The target is immunity protein 22 of a polymorphic toxin system from Burkholderiaceae.

Target sequence: MGHMHKDLKVSAWIGKFSGAHDLIHYVETGYDPSGNSTNQFWSEIGISWFDDDFREASILSSGNDTLADELQEFSYGETFADELFRRLTQMRQPGMDGLILLYDFDYPNVGGQRLRSRVAFVGTFDYRK

Starting binder sequence: NESLDTVGVVIEGSIEEILKKYDEIVERVKELVKDEEFKKKFGEIEDLRVQLVLKFGGSGEIRITAKVKKDLELKEMVKEIIRELVEEILNR

A model of the two together, with the target as the first chain:
């Protein structure tokens, strides 16, 4: 069994990225010259693996004018976007436009995020299918 | 303001192919909405947004949203024109 199923929880991170290419390289699994798997996001948040079939990510528009609408467009977003929006407006700094979501995952119970991460943990939210 | 409506176009594809064409898609959609013949028929397009989203299953989406004249027929024509442009770029 891969990651433990944690029914109807979604965990969110926000960070600064120079654009979609930068975000994608950060979250994708790659391989070094020796053939070992690498994933910057997993390493920085202190996990060894996650099923990317349950990950969504995007570069959000700057500012808050369209933020609530953008959040609702993620899978099941209409059920958690309001709380995520509130958390983001409390902690988002200029340029924090890269959002990463891990579905069916409760990060605060896992722990281990590195102090020098490109992303800040926003929170874990209940969602509905 | 009551004269504008939101349109949205979503096109799914592989992340690799979308990423290769993303900058071109953004540029071409911006050029489309500024084209004089396009503006004569559909009016000024407001709040244009082009977004790449990593989705479930390792796929990607390009989402294009904008505000256009509140007219059902024109709205659907704008959606079709944008979709055709983006699909042409992705399939080259």
């Amino acid at each position: 069994m891969g990651h433990m199923h944690k029914d109807l929880k979604v965990s969110a991170w926000i960070g600064k990225f120079s654009g979609a290419h930068d975000l994608i390289h950060y979250v994708e699994t790659g391989y070094d010259p020796s053939g070992n798997s690498t994933n910057q996001f997993w390493s920085e948040i202190g996990i060894s693996w996650f099923d990317d079939d349950f990950r969504e990510a995007s570069i959000l528009s700057s500012g808050n004018d369209t933020l609530a609408d953008e959040l609702q467009e993620f899978s099941y977003g209409e059920t958690f976007a309001d709380e995520l929006f509130r958390r983001l407006t409390q902690m988002r700094q200029p340029g924090m436009d890269g959002l990463i979501l891990l579905y069916d995952f409760d990060y605060p119970n896992v722990g281990g995020q590195r102090l020098r991460s490109r992303v800040a943990f926003v929170g874990t939210f209940d969602y509905r299918k | 303001n009551e004269s504008l409506d939101t349109v949205g176009v979503v096109i799914e594809g592989s992340i690799e192919e979308i990423l290769k064409k993303y900058d071109e898609i953004v540029e071409r959609v911006k050029e489309l909405v500024k084209d004089e013949e396009f503006k004569k028929k559909f009016g000024e397009i407001e709040d244009l947004r082009v977004q790449l989203v990593l989705k479930f299953g390792g796929s990607g989406e390009i989402r294009i949203t904008a505000k256009v004249k509140k007219d059902l027929e024109l709205k659907e024509m704008v959606k079709e024109i944008i979709r055709e442009l983006v699909e042409e770029i992705l399939n080259r």

All structures and outcomes here are computed rather than measured, with each effect judged by comparing predicted interfaces.

## Candidate 1: L54W

Binder L54, on strand 2, rests against target I24 and A57 and pairs its backbone with that of A57. Replacing it with tryptophan is predicted to impair binding relative to the starting design. The variant has no reliable placement on the target, so its contacts are unknown. The indole may be too bulky for the space beside the paired strands.

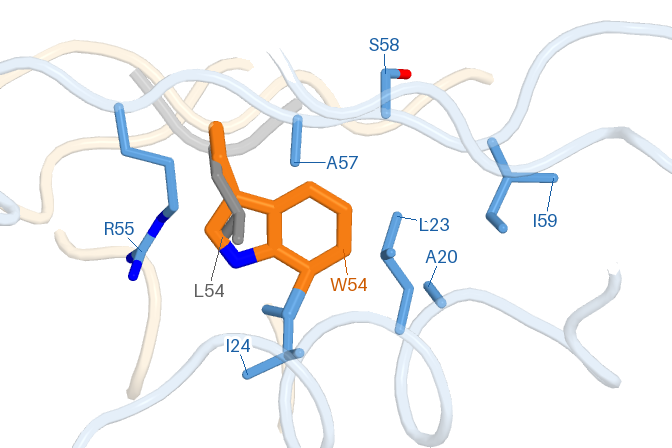
L54W near target I24, A57 and I59, with the old side chain in gray, the new one in orange and target residues in blue. Each close-up shows one of several predicted models, with close polar atoms joined by dashes; the discussion ignores those that don't recur across predictions.

## Candidate 2: L54V

The same binder leucine, in contact with target I24 and A57, becomes the smaller valine. This is predicted to destabilize the complex, and the binding geometry is again uncertain. Valine generally suits a strand, but it may be too short to reach target I24, which suggests that fit matters here as well as hydrophobicity.

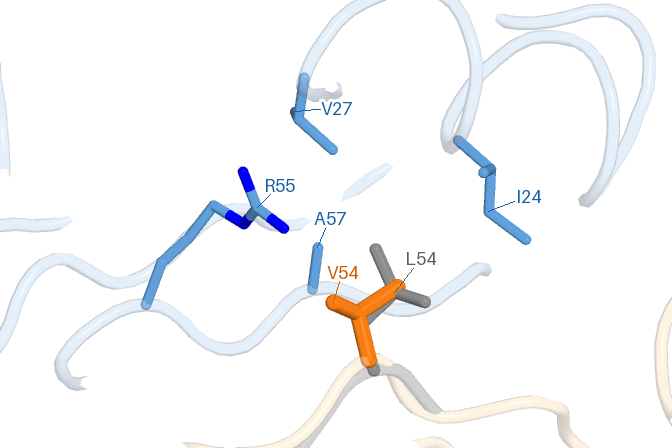
L54V with target I24, V27, R55 and A57.

## Candidate 3: V53N+L54Y

Two neighbors on binder strand 2 change: V53, which touches target S58 and F74, and L54, which touches target I24 and A57. The pair is predicted to be very harmful, and no dependable bound arrangement emerges. Asparagine may leave a polar amide against target F74, while tyrosine may crowd the leucine's site, but their effects cannot be separated.

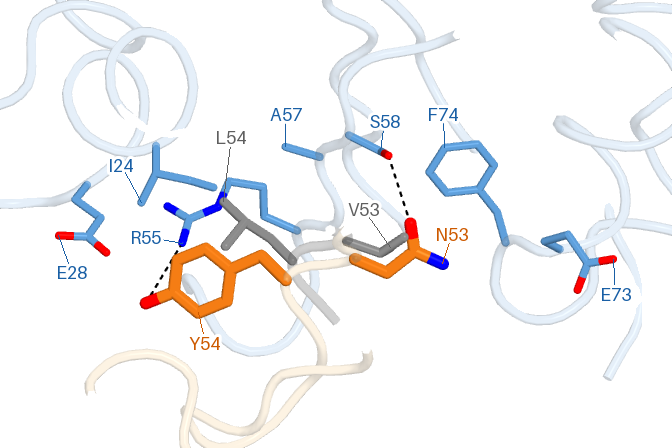
V53N+L54Y among target I24, A57, S58 and F74.

## Candidate 4: K55N

Binder K55, also on strand 2, lies along target E56, forms a salt bridge with it and hydrogen-bonds to target S75. Asparagine in its place is predicted to impair binding severely. New contacts cannot be assigned with confidence. A short, neutral amide has neither the reach nor the charge of lysine, so loss of the salt bridge is a likely cause.

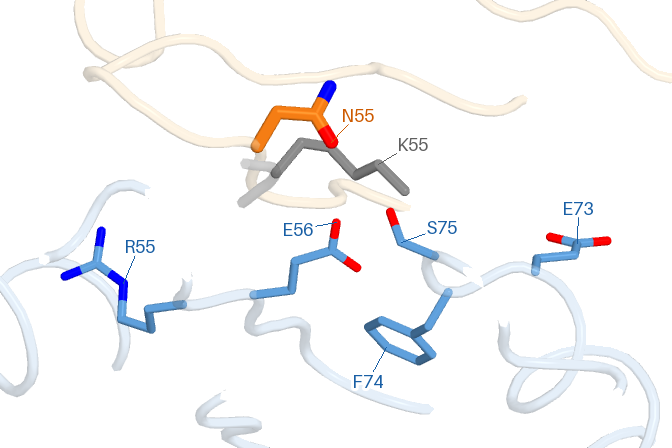
K55N, with the variant laid onto the earlier design's pose, near target E56, F74 and S75.

## Candidate 5: L54Y+F56W

This candidate enlarges binder L54, beside target I24 and A57, and binder F56, a loop residue nestled among target F54, E56, S75, Y76 and Y103. The two mutations are predicted to destabilize the complex greatly, leaving the binder's position unresolved. Crowding at either site is plausible, though the tryptophan cannot be judged apart from the tyrosine.

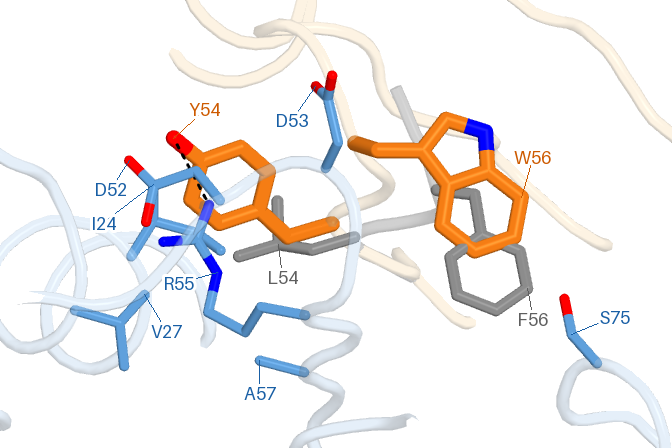
L54Y+F56W with target I24, D53, A57 and S75.

## Candidate 6: K55Y

Tyrosine replaces binder K55, the partner of target E56 and S75. The predicted effect on binding is very harmful, and the variant settles into no trustworthy pose. Tyrosine is long and can donate a hydrogen bond, yet like asparagine it is neutral. Together, the two results point toward a need for positive charge beside target E56.

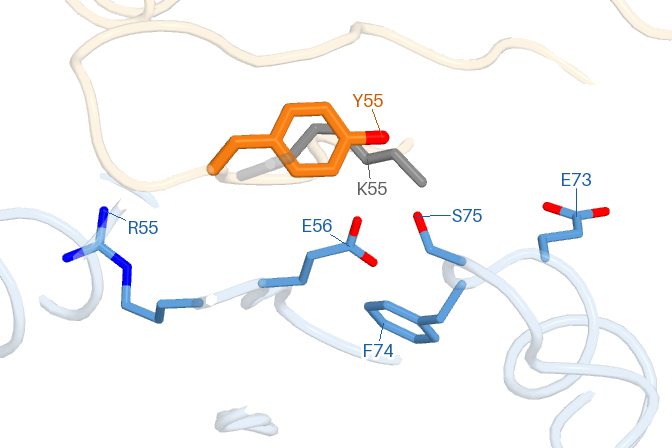
K55Y, with the variant laid onto the earlier design's pose, beside target E56, E73 and S75.

## Candidate 7: L52M+F56Y

Binder L52, on strand 2, touches target I24 and hydrogen-bonds through its backbone to target S58, while binder F56 occupies the site lined by target F54, Y76 and Y103. Changing both is predicted to impair binding.

Binder M52 keeps the leucine's contacts and adds target A20, and binder Y56 stays in its site but loses target Y76. Elsewhere, binder Q51 gains a hydrogen bond to target E70, and binder I15 leaves target I24. Burying a hydroxyl or ordering a flexible methionine could carry a cost, but the contacts single out neither mutation.

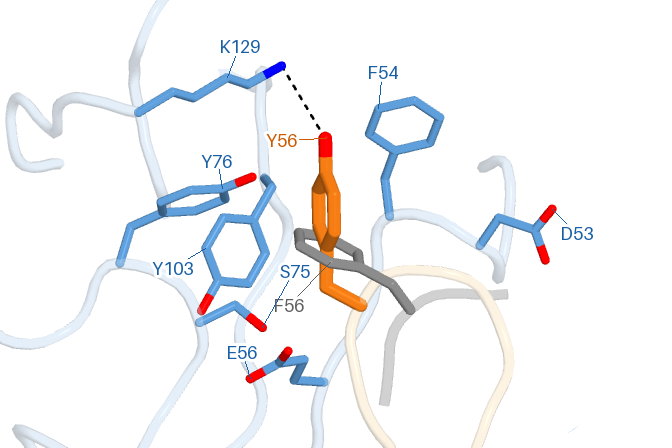
F56Y among target F54, E56, S75, Y76 and Y103.

## Candidate 8: L54F+K55M

Binder L54, against target I24 and A57, becomes aromatic, and binder K55, salt-bridged to target E56, becomes methionine. The complex is predicted to be strongly destabilized, with no placement firm enough to reveal contacts. Methionine resembles lysine in shape but lacks its charge, and phenylalanine may overfill the leucine's site. Either or both could be responsible.

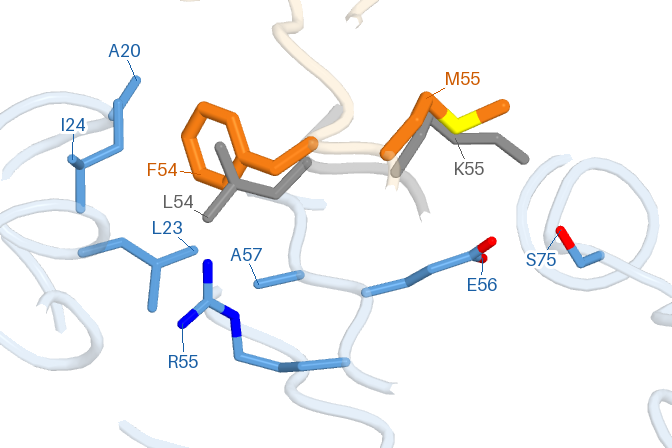
L54F+K55M near target I24, E56, A57 and S75.

## Candidate 9: K75Q

Binder K75 sits on helix 3 and has no consistent contact with the target. Glutamine here is predicted to improve binding, so K75Q is carried forward and this design replaces the start as the running best.

Binder Q75 makes no lasting contact either, and the contacts do not explain the gain. Binder K55 loses its hydrogen bond to target S75, which suggests that this bond is dispensable.

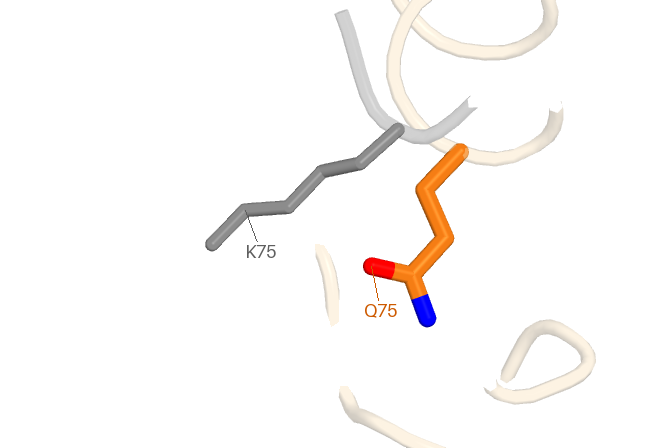
K75Q on the binder, with no target residue close enough to be drawn.

## Candidate 10: Q51F

Binder Q51, on strand 2, hydrogen-bonds to target S58 and to the backbone of target I59. Against the new running best, phenylalanine is predicted to be harmful.

The ring contacts target S58, L60, E70, E73 and F74, and the binder shifts. Binder R49 gains a salt bridge to target D69, and binder L19 trades target I24 for A20. Binder V53 and K55 lose their packing against target S58 and E56, respectively. The added surface probably does not repay the lost hydrogen bonds and the disturbed fit along the strand.

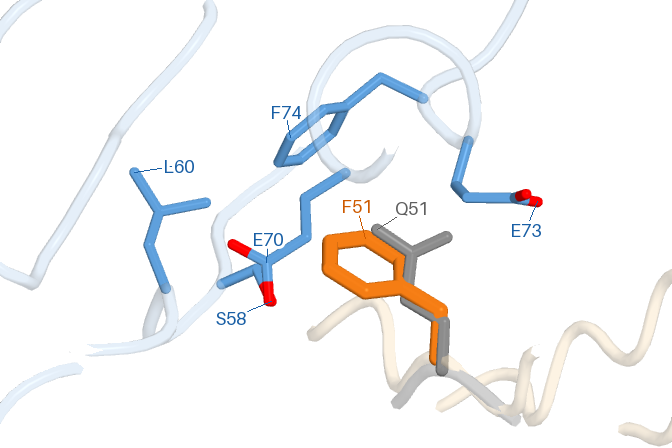
Q51F, with the old binder laid onto the new pose, among target S58, L60, E70, E73 and F74.

## Candidate 11: D23T

Binder D23, on helix 1, only grazes target H21. A change to threonine is predicted to destabilize the complex. Binder T23 has no persistent target partner, while binder L19 picks up target A20. These small changes offer little explanation, although a beta-branched residue may sit poorly in the helix, or the carboxylate may be useful near the histidine.

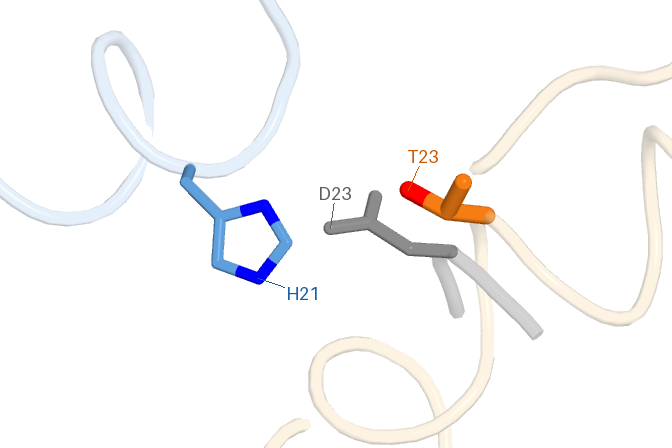
D23T beside target H21.

## Candidate 12: D23L+K55H

Leucine replaces binder D23 at the edge of target H21, and histidine replaces binder K55 opposite target E56. Binding is predicted to be badly impaired, and the docking becomes uncertain. Histidine is shorter than lysine and mostly uncharged at neutral pH, so the result fits the other replacements of binder K55. A contribution from D23L remains possible.

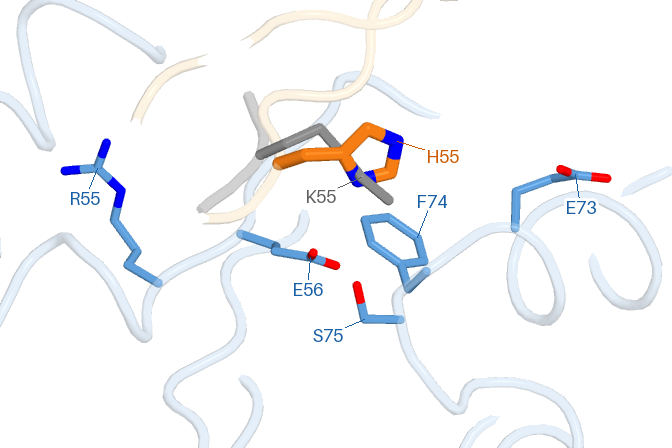
K55H with target E56, E73, F74 and S75.

## Candidate 13: I15H

Binder I15, on helix 1, leans on target I24. Histidine is predicted to be harmless but to bring no clear benefit, so the running best keeps isoleucine. Binder H15 holds the contact with target I24 and adds a hydrogen bond to target E28. That bond may only offset the cost of taking the polar groups out of water.

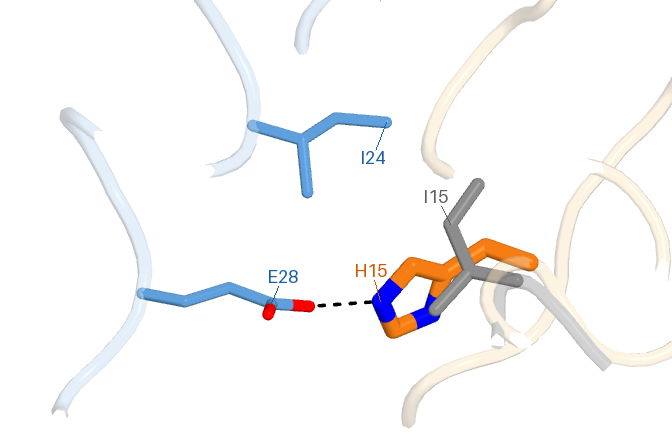
I15H next to target I24 and E28.

## Candidate 14: R49S+K55N

In the running best, binder R49 on strand 2 touches and hydrogen-bonds to target S61, while binder K55 pairs with target E56. Shortening both to neutral residues is predicted to be highly damaging to the complex. No credible pose remains to inspect. K55N alone already carries a large predicted penalty, so this says little about serine at binder position 49.

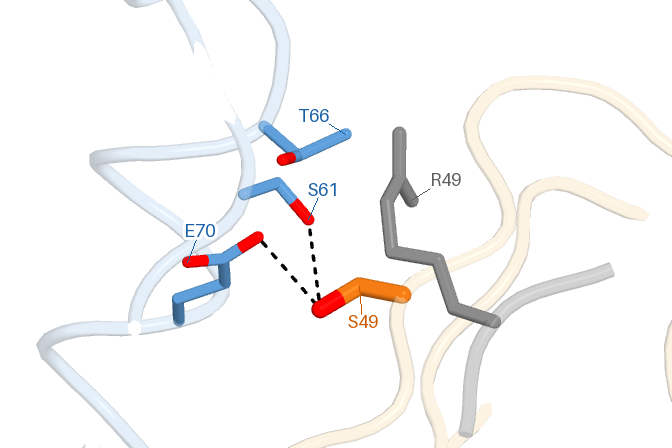
R49S near target S61, T66 and E70.

## Candidate 15: V53I

Binder V53, which lies against target S58 and F74, grows by a methylene group. The mutation is predicted to stabilize the complex, and it joins K75Q in the running best. Binder I53 retains those contacts and also reaches target E73. Isoleucine probably fills the space a little more fully while keeping the beta branching that suits a strand.

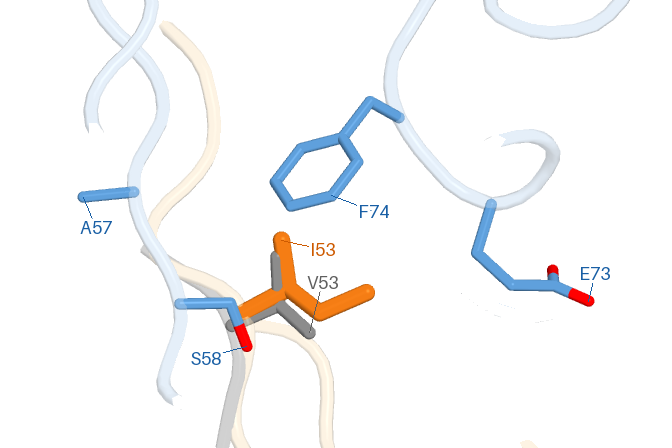
V53I with target A57, S58, E73 and F74.

## Candidate 16: R49Y+F56L

With V53I in place, binder R49 lies against target E70 and forms a salt bridge with it, and binder F56 touches target D53, F54, R55, E56, S75 and Y103. Together, the mutations are predicted to improve binding, and both are kept.

Binder Y49 gives up the salt bridge, hydrogen-bonds to the backbone of target I59 and rests on target L60 and S61. Binder L56 still contacts target F54, E56, S75 and Y103, and its backbone hydrogen-bonds to target E56. Binder G57 regains a backbone pairing with target D53 that the starting design has, while binder I15 loses target I24. Tyrosine may anchor one end of the strand while the smaller leucine lets the loop settle at the other, but neither is tested alone.

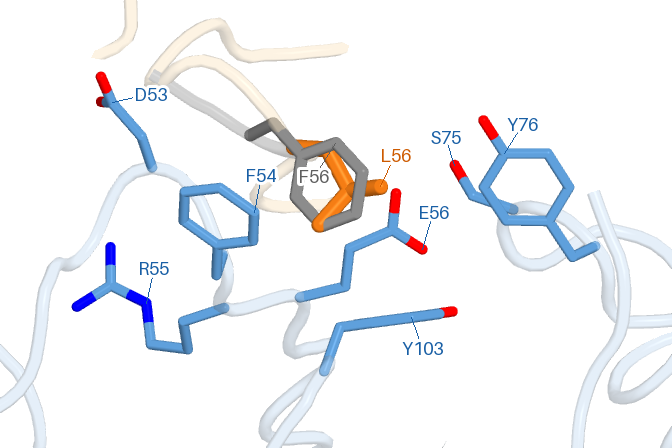
F56L among target D53, F54, E56, S75 and Y103.

## The resulting design

The overall best is candidate 16, which carries R49Y+V53I+F56L+K75Q. It is predicted to bind far better than the starting design, and its interface is modelled with confidence.

Final binder sequence: NESLDTVGVVIEGSIEEILKKYDEIVERVKELVKDEEFKKKFGEIEDLYVQLILKLGGSGEIRITAKVKKDLELQEMVKEIIRELVEEILNR

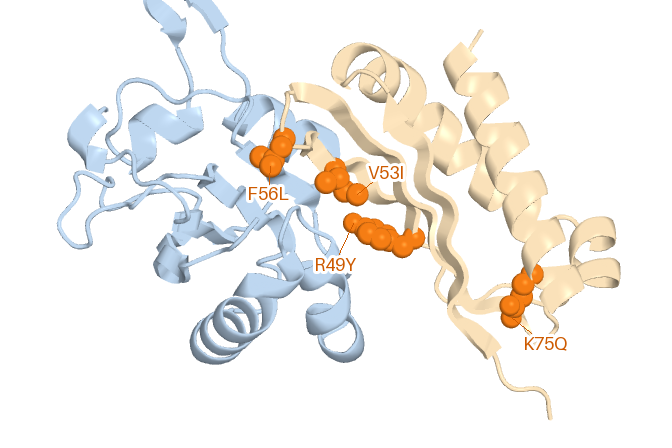
The whole final complex, with the target in pale blue, the binder in pale orange and side chains that differ from the start as orange spheres.

## What this target wants from a binder

The predictions favor a binder strand that runs along target residues 56 to 59, secured by backbone pairing from binder L54 to target A57 and from the adjoining loop's G57 to target D53. Binder helix 1 covers the nearby target helix, with its L19, Y22 and D23 meeting target I24, A20 and H21, respectively.

On the binder strand, the clearest preferences are leucine at 54, against target I24 and A57, and lysine at 55, opposite target E56. Binder position 51 favors a hydrogen-bonding glutamine over phenylalanine, 53 favors isoleucine over valine, and leucine at 52 supplies hydrophobic contact with target A20 and I24. Tyrosine at binder position 49 and leucine at 56 are supported as a pair. Glutamine at binder position 75 is predicted to help for reasons that remain unclear, and position 15 tolerates histidine.

The predictions argue against aromatic residues or valine at binder position 54, removing the positive charge at 55, and threonine at 23. Larger rings at binder position 56 appear only in unfavorable pairs, so they warrant caution. Added contacts alone are a poor guide, and the favored designs preserve the strand's hydrogen bonds and the salt bridge to target E56.